# Reading an antibody interface with a DUF1918 protein

The target is a DUF1918 domain-containing protein from Actinomycetes: MKAHVGDFLVVKGTTTDQHEQHAEIIGVRAEDGSPPYEVRWLGNGHEATVYPGTDALVVSAAEHAHAAERERH

The starting antibody Fv, with its heavy chain (HC) and light chain (LC) each numbered sequentially: VH: EVQLVQSGAEVKKPGESLKISCKGSGYTFTDGLIGWVRQMPGKGLEWMGIIFPDDSDTRYSPSFQGQVTISADKSISTAYLQWSSLKASDTAMYYCARNGGNPYDIDTYAYWGQGTLVTVSS VL: QSVLTQPPSVSGAPGQRVTISCTGSSSNTGGGLIVHWYQQLPGTAPKLLIYGNNSRASGVPDRFSGSKSGTSASLAITGLQSEDEADYYCQSLGDGNVFNVFGGGTKLTVL

Structure prediction before any mutation:
């Protein structure tokens, strides 16, 4: 998994009650863009350091907007 | 309630092997990571490494790489810290700790075991 | 961060305010400092106090607070009490594949 600052992390819910969670990537420590990432969760604005699991995707800001539109359809 | 219960104190001689344990309860063991932290007598906290119990992915501090083995048995919700040959300088308190409520959050230790005192003396 | 620097000790009188600093020593490849704080009472395991720079852990009184400015974080304790006498550690993500770095610790003495 590779990311740059300004990309988004999208984490799928694991139950029928969970919505997908979205975070802005605000820091990348590895030069090759590999995890872990510093993020800001969009739902509550909290900043955290995360190591994404297999249920997470990194998308560009443009792809993030496009992916959200496709889920509504 | 989330609990981490560690194995009891150990008194060992240099050259002996040792495996200490950390049993998690009150949560799904594979939803969190387990970290190990050393505290030598009168000294500060030192991060040793972490394990992701679901797939046994293990990461070590450079200071501890090759010095210890971190492992887990998810069928019994237990993580381990192991030495093949103890040294007197391994005398310390050893803590296990679990990350907080977000399963991806890797650097916040919200839950701590009670510690295992290891004494290595001739 | 490869090193987190804390003062070795701080002191204060009951009822006063003290602060404990935590300063990163190296440049990062991006993002800001995200710091967590732990209290270790004598003879006990560490306890999470503050996470994500400024969020209090469950059961932590509001006289404990955290803040950040650049590569420096600060723990503030107001209304200082004798039971606050403990060691305090900051912690963050390290550089490269180092997933955790603890500061050297600060001994708080209540006079």
């Amino acid at each position: 998994m590779k990311a740059h600052v300004g990309d988004f992390l999208v984490v799928k819910g694991t139950t029928t009650d969970q919505h997908e969670q979205h975070a802005e990537i605000i820091g990348v420590r590895a030069e090759d863009g590999s995890p872990p990432y510093e993020v800001r969760w969009l739902g509550n604005g909290h900043e955290a350091t995360v190591y994404p699991g297999t249920d997470a995707l990194v998308v560009s800001a443009a792809e993030h907007a496009h992916a959200a539109e496709r889920e509504r359809h | 309630e989330v609990q981490l219960v560690q194995s009891g104190a150990e008194v060992k001689k240099p050259g002996e092997s040792l495996k200490i344990s950390c049993k998690g309860s009150g949560y799904t063991f594979t939803d969190g990571l387990i970290g190990w932290v050393r505290q030598m007598p009168g000294k500060g906290l030192e991060w040793m490494g972490i394990i992701f119990p679901d797939d046994s992915d293990t990461r070590y501090s450079p200071s501890f790489q090759g010095q210890v083995t971190i492992s887990a048995d998810k069928s019994i919700s237990t993580a381990y810290l192991q030495w093949s040959s103890l040294k007197a300088s391994d005398t310390a308190m050893y803590y296990c700790a679990r990350n907080g409520g977000n399963p991806y959050d890797i650097d916040t230790y919200a839950y701590w075991g009670q510690g295992t005192l290891v004494t290595v003396s001739s | 961060q490869s090193v987190l620097t804390q003062p070795p000790s701080v002191s204060g009188a009951p009822g006063q305010r003290v602060t404990i600093s935590c300063t990163g020593s190296s440049s990062n490849t991006g993002g800001g400092l995200i710091v967590h704080w732990y209290q270790q009472l004598p003879g006990t395991a560490p306890k999470l106090l503050i996470y994500g720079n400024n969020s209090r852990a469950s059961g932590v009184p509001d006289r404990f607070s955290g803040s950040k400015s650049g590569t420096s974080a600060s723990l503030a304790i107001t209304g200082l009490q004798s039971e606050d006498e403990a060691d305090y550690y900051c912690q963050s993500l390290g550089d490269g594949n180092v997933f955790n770095v603890f500061g050297g610790g600060t001994k708080l003495t209540v006079l």

All structures and binding effects here are computed, and none has been tested by experiment.

## The strand around target His46 and the neighboring loop

What happens when we change LC serine 55 to asparagine, in CDR-L2?

Prediction: Binding is much stronger. The starting antibody cannot be placed reliably on the target, whereas this variant can, with LC Asn55 resting against target His46 and hydrogen bonding to it. The longer amide side chain may reach a partner that serine cannot. This variant becomes the reference, the best design so far, on which the next trial is built and against which it is judged.

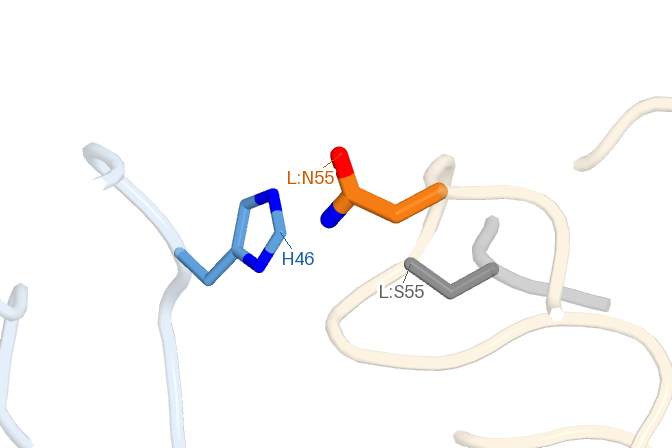
LC serine 55 to asparagine beside target His46, with the old side chain gray, the new one orange and the target blue. Each close-up shows one of several predicted models, with close polar atoms joined by dashes; the text counts only contacts that most of the models share.

Suppose we change HC tyrosine 104 to lysine in CDR-H3, and LC isoleucine 34 to tyrosine in CDR-L1?

Prediction: Binding is much weaker, and the antibody loses its defined placement. In the reference, HC Tyr104 lies against target Val11 and the Tyr51 to Gly53 loop, hydrogen bonding to Asp55 and the Tyr51 backbone. LC Ile34 meets target Glu38, Glu47 and Ala48. Removing one ring or crowding in another could be responsible.

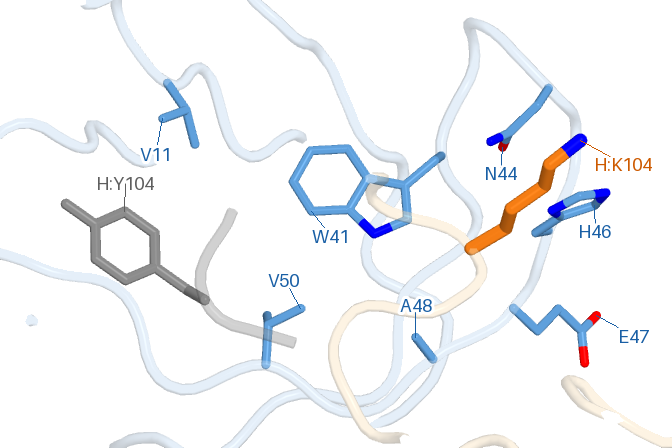
HC tyrosine 104 to lysine, overlaid on the reference pose, with target residues including Val11, Trp41 and Val50.

How does the design respond to changing HC aspartate 31 to leucine, in CDR-H1, along with LC isoleucine 34 to arginine?

Prediction: Binding is about the same. LC Arg34 forms a salt bridge with target Glu38 and a hydrogen bond to Thr49, while HC Leu31 only grazes the target. Elsewhere, contacts with target Trp41, Arg29 and Pro36 disappear, perhaps offsetting the gains. Neither change is kept.

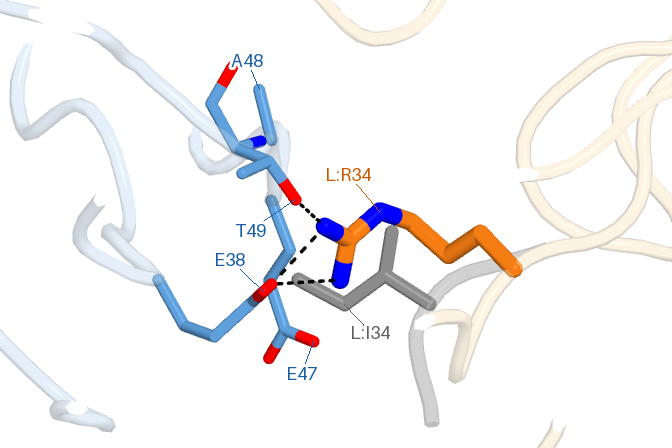
LC isoleucine 34 to arginine among target Glu38, Glu47, Ala48 and Thr49.

## CDR-L1 and the patch around target Ile26

What follows from changing LC threonine 29 to isoleucine and LC glycine 32 to isoleucine?

Prediction: Binding is stronger. LC Gly32 only skims target Arg29 and Glu38, but LC Ile32 settles against target Ile26 and Glu38. LC Ile29 gives up threonine's faint contacts, and HC contacts with target Gln21 and Trp41 are lost. Covering the hydrophobic Ile26 plausibly helps, although the trial does not separate the two changes. Both enter the reference.

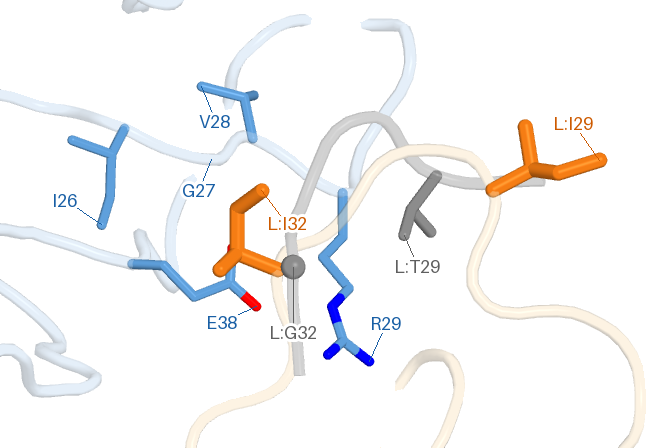
LC glycine 32 to isoleucine and threonine 29 to isoleucine, near target Ile26 through Arg29 and Glu38.

Next door, what is the effect of changing LC glycine 31 to leucine?

Prediction: Binding is essentially unchanged. Leucine reaches target Arg29, where glycine has no lasting contact, but HC Phe52 parts from target Tyr51. An added contact need not improve the interface as a whole, and the reference keeps its glycine.

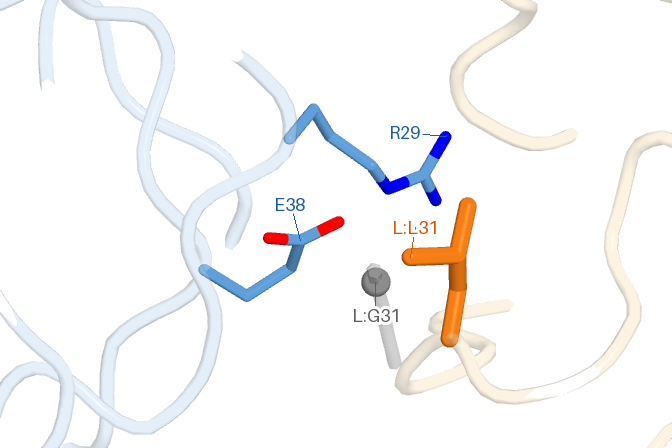
LC glycine 31 to leucine beside target Arg29 and Glu38.

What if we combine HC glycine 101 to aspartate, HC aspartate 107 to threonine and LC isoleucine 32 to valine?

Prediction: The combination gives stronger binding. In CDR-H3, position 101 has no stable target contact either way, and position 107 stays against target Thr49. LC Val32 still meets target Ile26 and Glu38 and adds a backbone hydrogen bond to Arg29, while LC Gly30 pairs its backbone with target Val28. Some packing on target Tyr51 is lost, as is the bond from LC Gly94 to target Arg29. CDR-L1 may now sit more snugly, but no single change can take the credit. All three are carried forward.

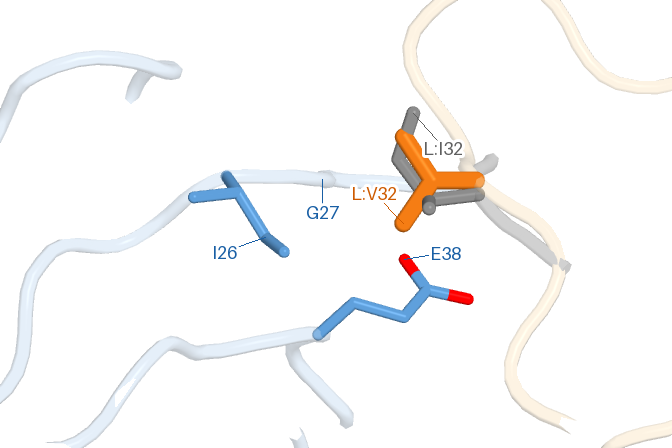
LC isoleucine 32 to valine beside target Ile26, Gly27 and Glu38.

## Around target Tyr51 and Arg29

What do you expect from HC tyrosine 104 to histidine, together with LC valine 32 to glutamate?

Prediction: Binding stays about level. HC His104 loses tyrosine's contacts with target Val11 and Val50, but keeps Pro52 and the hydrogen bonds to Tyr51 and Asp55, and adds one to the Gly53 backbone. A polar ring seems able to do much of tyrosine's job. LC Glu32 preserves valine's contacts despite its charge. The reference stands.

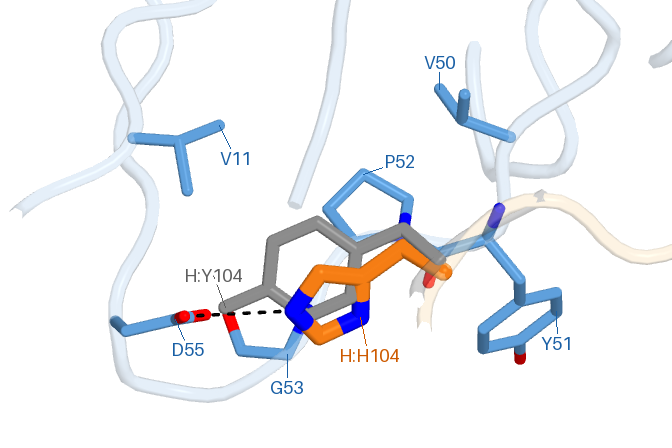
HC tyrosine 104 to histidine with target Val11, Val50 through Gly53, and Asp55.

Where do we land with LC glycine 31 to aspartate and, in CDR-L3, LC leucine 93 to glutamate and LC phenylalanine 99 to methionine?

Prediction: Much weaker binding results. LC Leu93 rests against target Arg29, Pro36 and Thr49. Glutamate gains a salt bridge to Arg29 and a hydrogen bond to Thr49, but brings its negative charge close to target Glu38. Neither new CDR-L3 residue covers target Pro36, LC Asp31 finds no steady partner, and LC Gly30 loses its backbone bond. Repulsion and lost packing may outweigh the salt bridge.

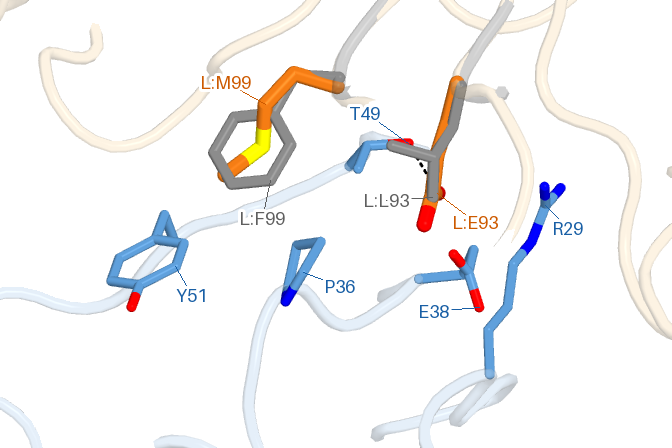
LC leucine 93 to glutamate and phenylalanine 99 to methionine, with target Arg29, Pro36, Glu38, Thr49 and Tyr51.

How about HC asparagine 102 to aspartate, in CDR-H3, with LC phenylalanine 99 to tyrosine?

Prediction: Binding is weaker. HC Asn102 leans on target Trp41, whereas aspartate only brushes it, perhaps because a charged group is harder to bury beside that ring. LC Tyr99 retains target Pro36 and Tyr51, though its hydroxyl could also carry a cost. The LC Gly30 backbone bond is again lost, and both changes are set aside.

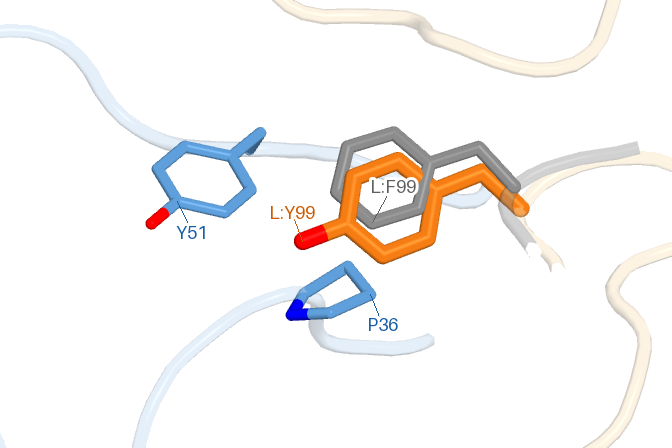
LC phenylalanine 99 to tyrosine beside target Pro36 and Tyr51.

What does LC valine 32 to alanine do on its own?

Prediction: Binding hardly changes. Alanine still meets target Ile26 and Glu38, although the backbone hydrogen bond to Arg29 goes. A methyl group apparently suffices here, and that bond seems dispensable. Valine remains in the reference.

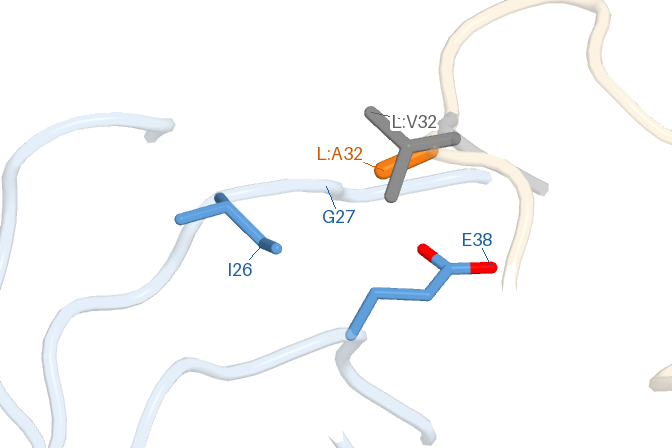
LC valine 32 to alanine beside target Ile26, Gly27 and Glu38.

And if we change HC tyrosine 104 to glutamate, LC valine 32 to glycine and LC leucine 93 to histidine?

Prediction: Binding is much weaker, with no dependable model of the complex. Glutamate might repel target Asp55, glycine offers target Ile26 no side chain, and histidine may fit poorly against target Arg29 and Pro36. These are inferences from the reference contacts, and the trial cannot distinguish among them.

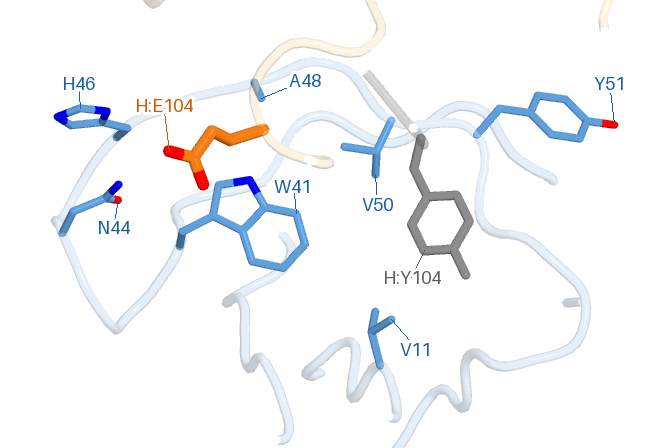
HC tyrosine 104 to glutamate, overlaid on the reference pose, with target residues including Val11, Val50 and Tyr51.

## The strand around target Thr49 and its flanks

What comes of changing HC aspartate 105 to isoleucine, in CDR-H3, and LC tyrosine 51 to valine, in the framework?

Prediction: Binding becomes much weaker, and the antibody's position is uncertain. In the reference, HC Asp105 only skims target Ala48, Thr49 and Val50, while LC Tyr51 lies against target His46. Valine may be too short to replace that ring, or the aspartate may matter more than its contacts suggest.

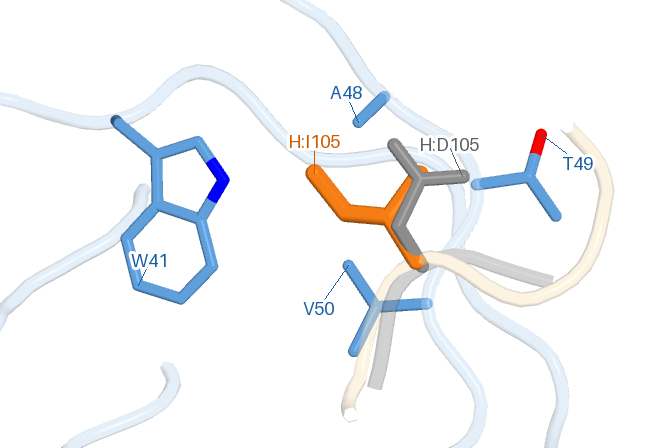
HC aspartate 105 to isoleucine near target Trp41, Ala48, Thr49 and Val50.

How does HC aspartate 105 to serine fare when paired with LC glycine 31 to glutamine?

Prediction: This pair also gives much weaker binding, without a reliable placement. Both original residues touch the target only lightly, so contacts do not explain the result. LC position 31 accepts leucine in an earlier reference, which casts some suspicion on the loss of HC Asp105.

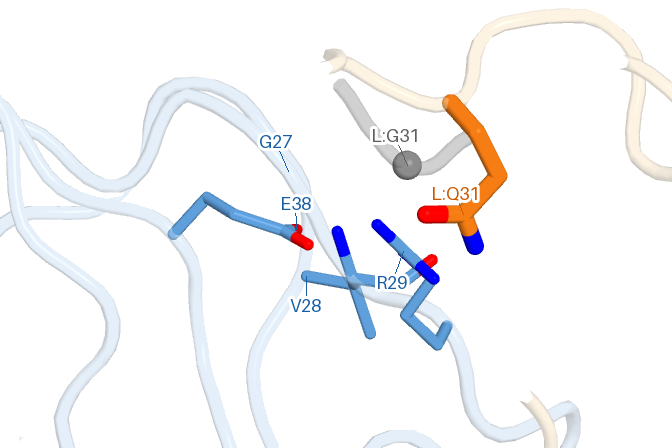
LC glycine 31 to glutamine, overlaid on the reference pose, near target Gly27, Val28, Arg29 and Glu38.

What about HC aspartate 105 to tyrosine with LC asparagine 28 to glutamine, in CDR-L1?

Prediction: Once more binding is much weaker, and no trustworthy arrangement emerges. LC Asn28 rests on target Arg29 in the reference, and a longer amide might disturb that fit. Still, these three trials share the removal of HC Asp105. It may support the shape of CDR-H3, although none of them changes it alone.

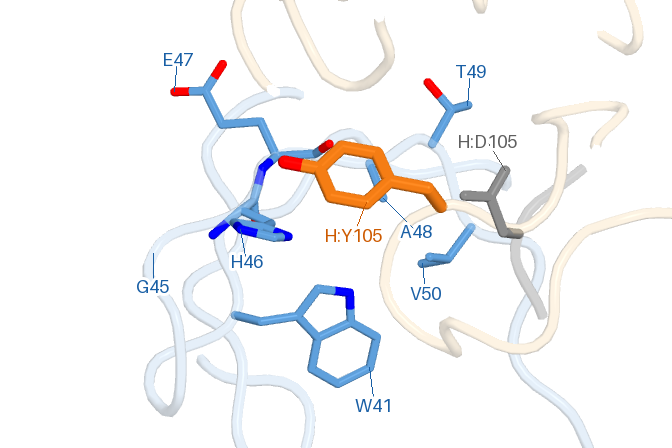
HC aspartate 105 to tyrosine, overlaid on the reference pose, near target Trp41 and Gly45 through Val50.

Suppose we change HC isoleucine 106 to valine, HC threonine 107 to asparagine and LC leucine 33 to asparagine?

Prediction: Binding is weaker. HC Val106 keeps the backbone pairing with target Thr49 but no longer reaches Pro36, and HC Asn107 has only a glancing contact with target Thr49. LC Asn33 just brushes target Arg29, where leucine has no steady contact. Two CDR-L1 backbone bonds and the salt bridge from LC Lys68 to target Glu47 also go. Extra packing on target Tyr51 apparently does not compensate.

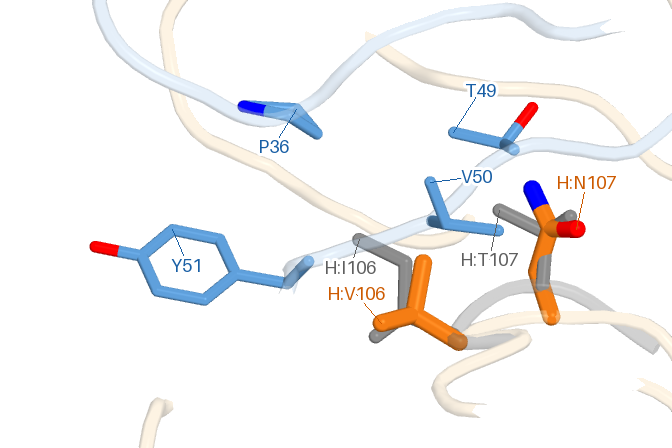
HC isoleucine 106 to valine and threonine 107 to asparagine, with target Pro36, Thr49, Val50 and Tyr51.

What happens with HC arginine 59 to isoleucine in CDR-H2, and LC asparagine 53 to lysine in CDR-L2?

Prediction: Weaker binding follows. The hydrogen bonds from HC Arg59 to target Tyr51 and from LC Asn53 to target Glu47 both vanish, and lysine scarcely reaches Glu47 despite its opposite charge. These losses may outweigh the new contacts that HC Pro103 makes with target Val11, Gln21 and Trp41. Neither change is kept.

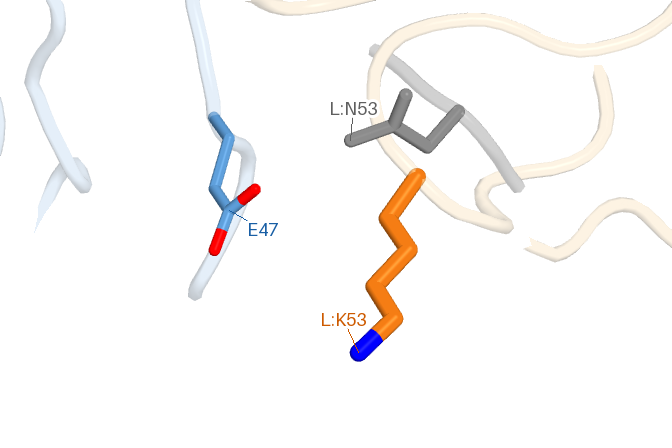
LC asparagine 53 to lysine beside target Glu47.

## The whole interface

The best design is the reference established in the sixth trial, with much stronger predicted binding than the start. It carries HC Asp101 and Thr107, and LC Ile29, Val32 and Asn55.

Its sequence: VH: EVQLVQSGAEVKKPGESLKISCKGSGYTFTDGLIGWVRQMPGKGLEWMGIIFPDDSDTRYSPSFQGQVTISADKSISTAYLQWSSLKASDTAMYYCARNGDNPYDITTYAYWGQGTLVTVSS VL: QSVLTQPPSVSGAPGQRVTISCTGSSSNIGGVLIVHWYQQLPGTAPKLLIYGNNNRASGVPDRFSGSKSGTSASLAITGLQSEDEADYYCQSLGDGNVFNVFGGGTKLTVL

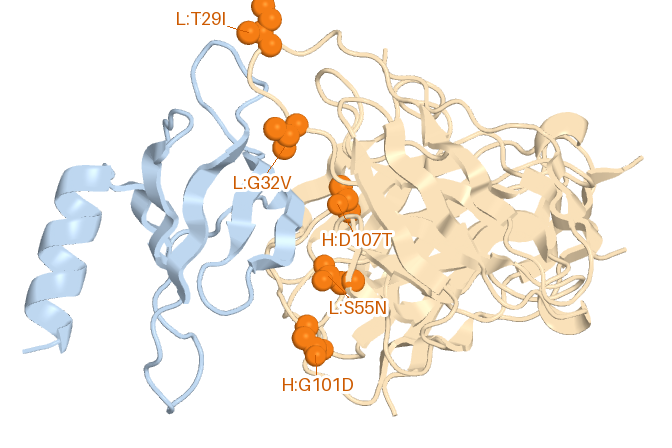
The final complex, with the target pale blue, the binder pale orange and side chains that differ from the start as orange spheres.

So what does this target want from a binder? Along its His46 to Val50 strand, the predictions favor well-placed polar partners. The clearest is LC Asn55 at target His46, the only gain traced to a single change. LC Tyr51 adds a ring beside that histidine, while LC Asn53 and Lys68 engage target Glu47.

In CDR-H3, the predictions favor a hydrogen-bonding ring at HC 104 facing target Asp55, and a hydrophobic side chain at HC 106 long enough to reach target Pro36. Both positions also pair with the target's backbone. Neutral HC Asn102 and Thr107 suit target Trp41 and Thr49, and HC Asp105 and the CDR-H2 residue Arg59 look worth keeping, though all this evidence comes from combined changes.

Around target Ile26, Arg29 and Pro36, the models favor at least a small side chain at LC 32, backbone pairing through LC Gly30, and hydrophobic residues at LC 93 and 99. They disfavor combinations that put lysine or glutamate at HC 104, remove HC Asp105 or trade CDR-L3 packing for charge. A new salt bridge is no guarantee of stronger predicted binding when the contacts around it are lost.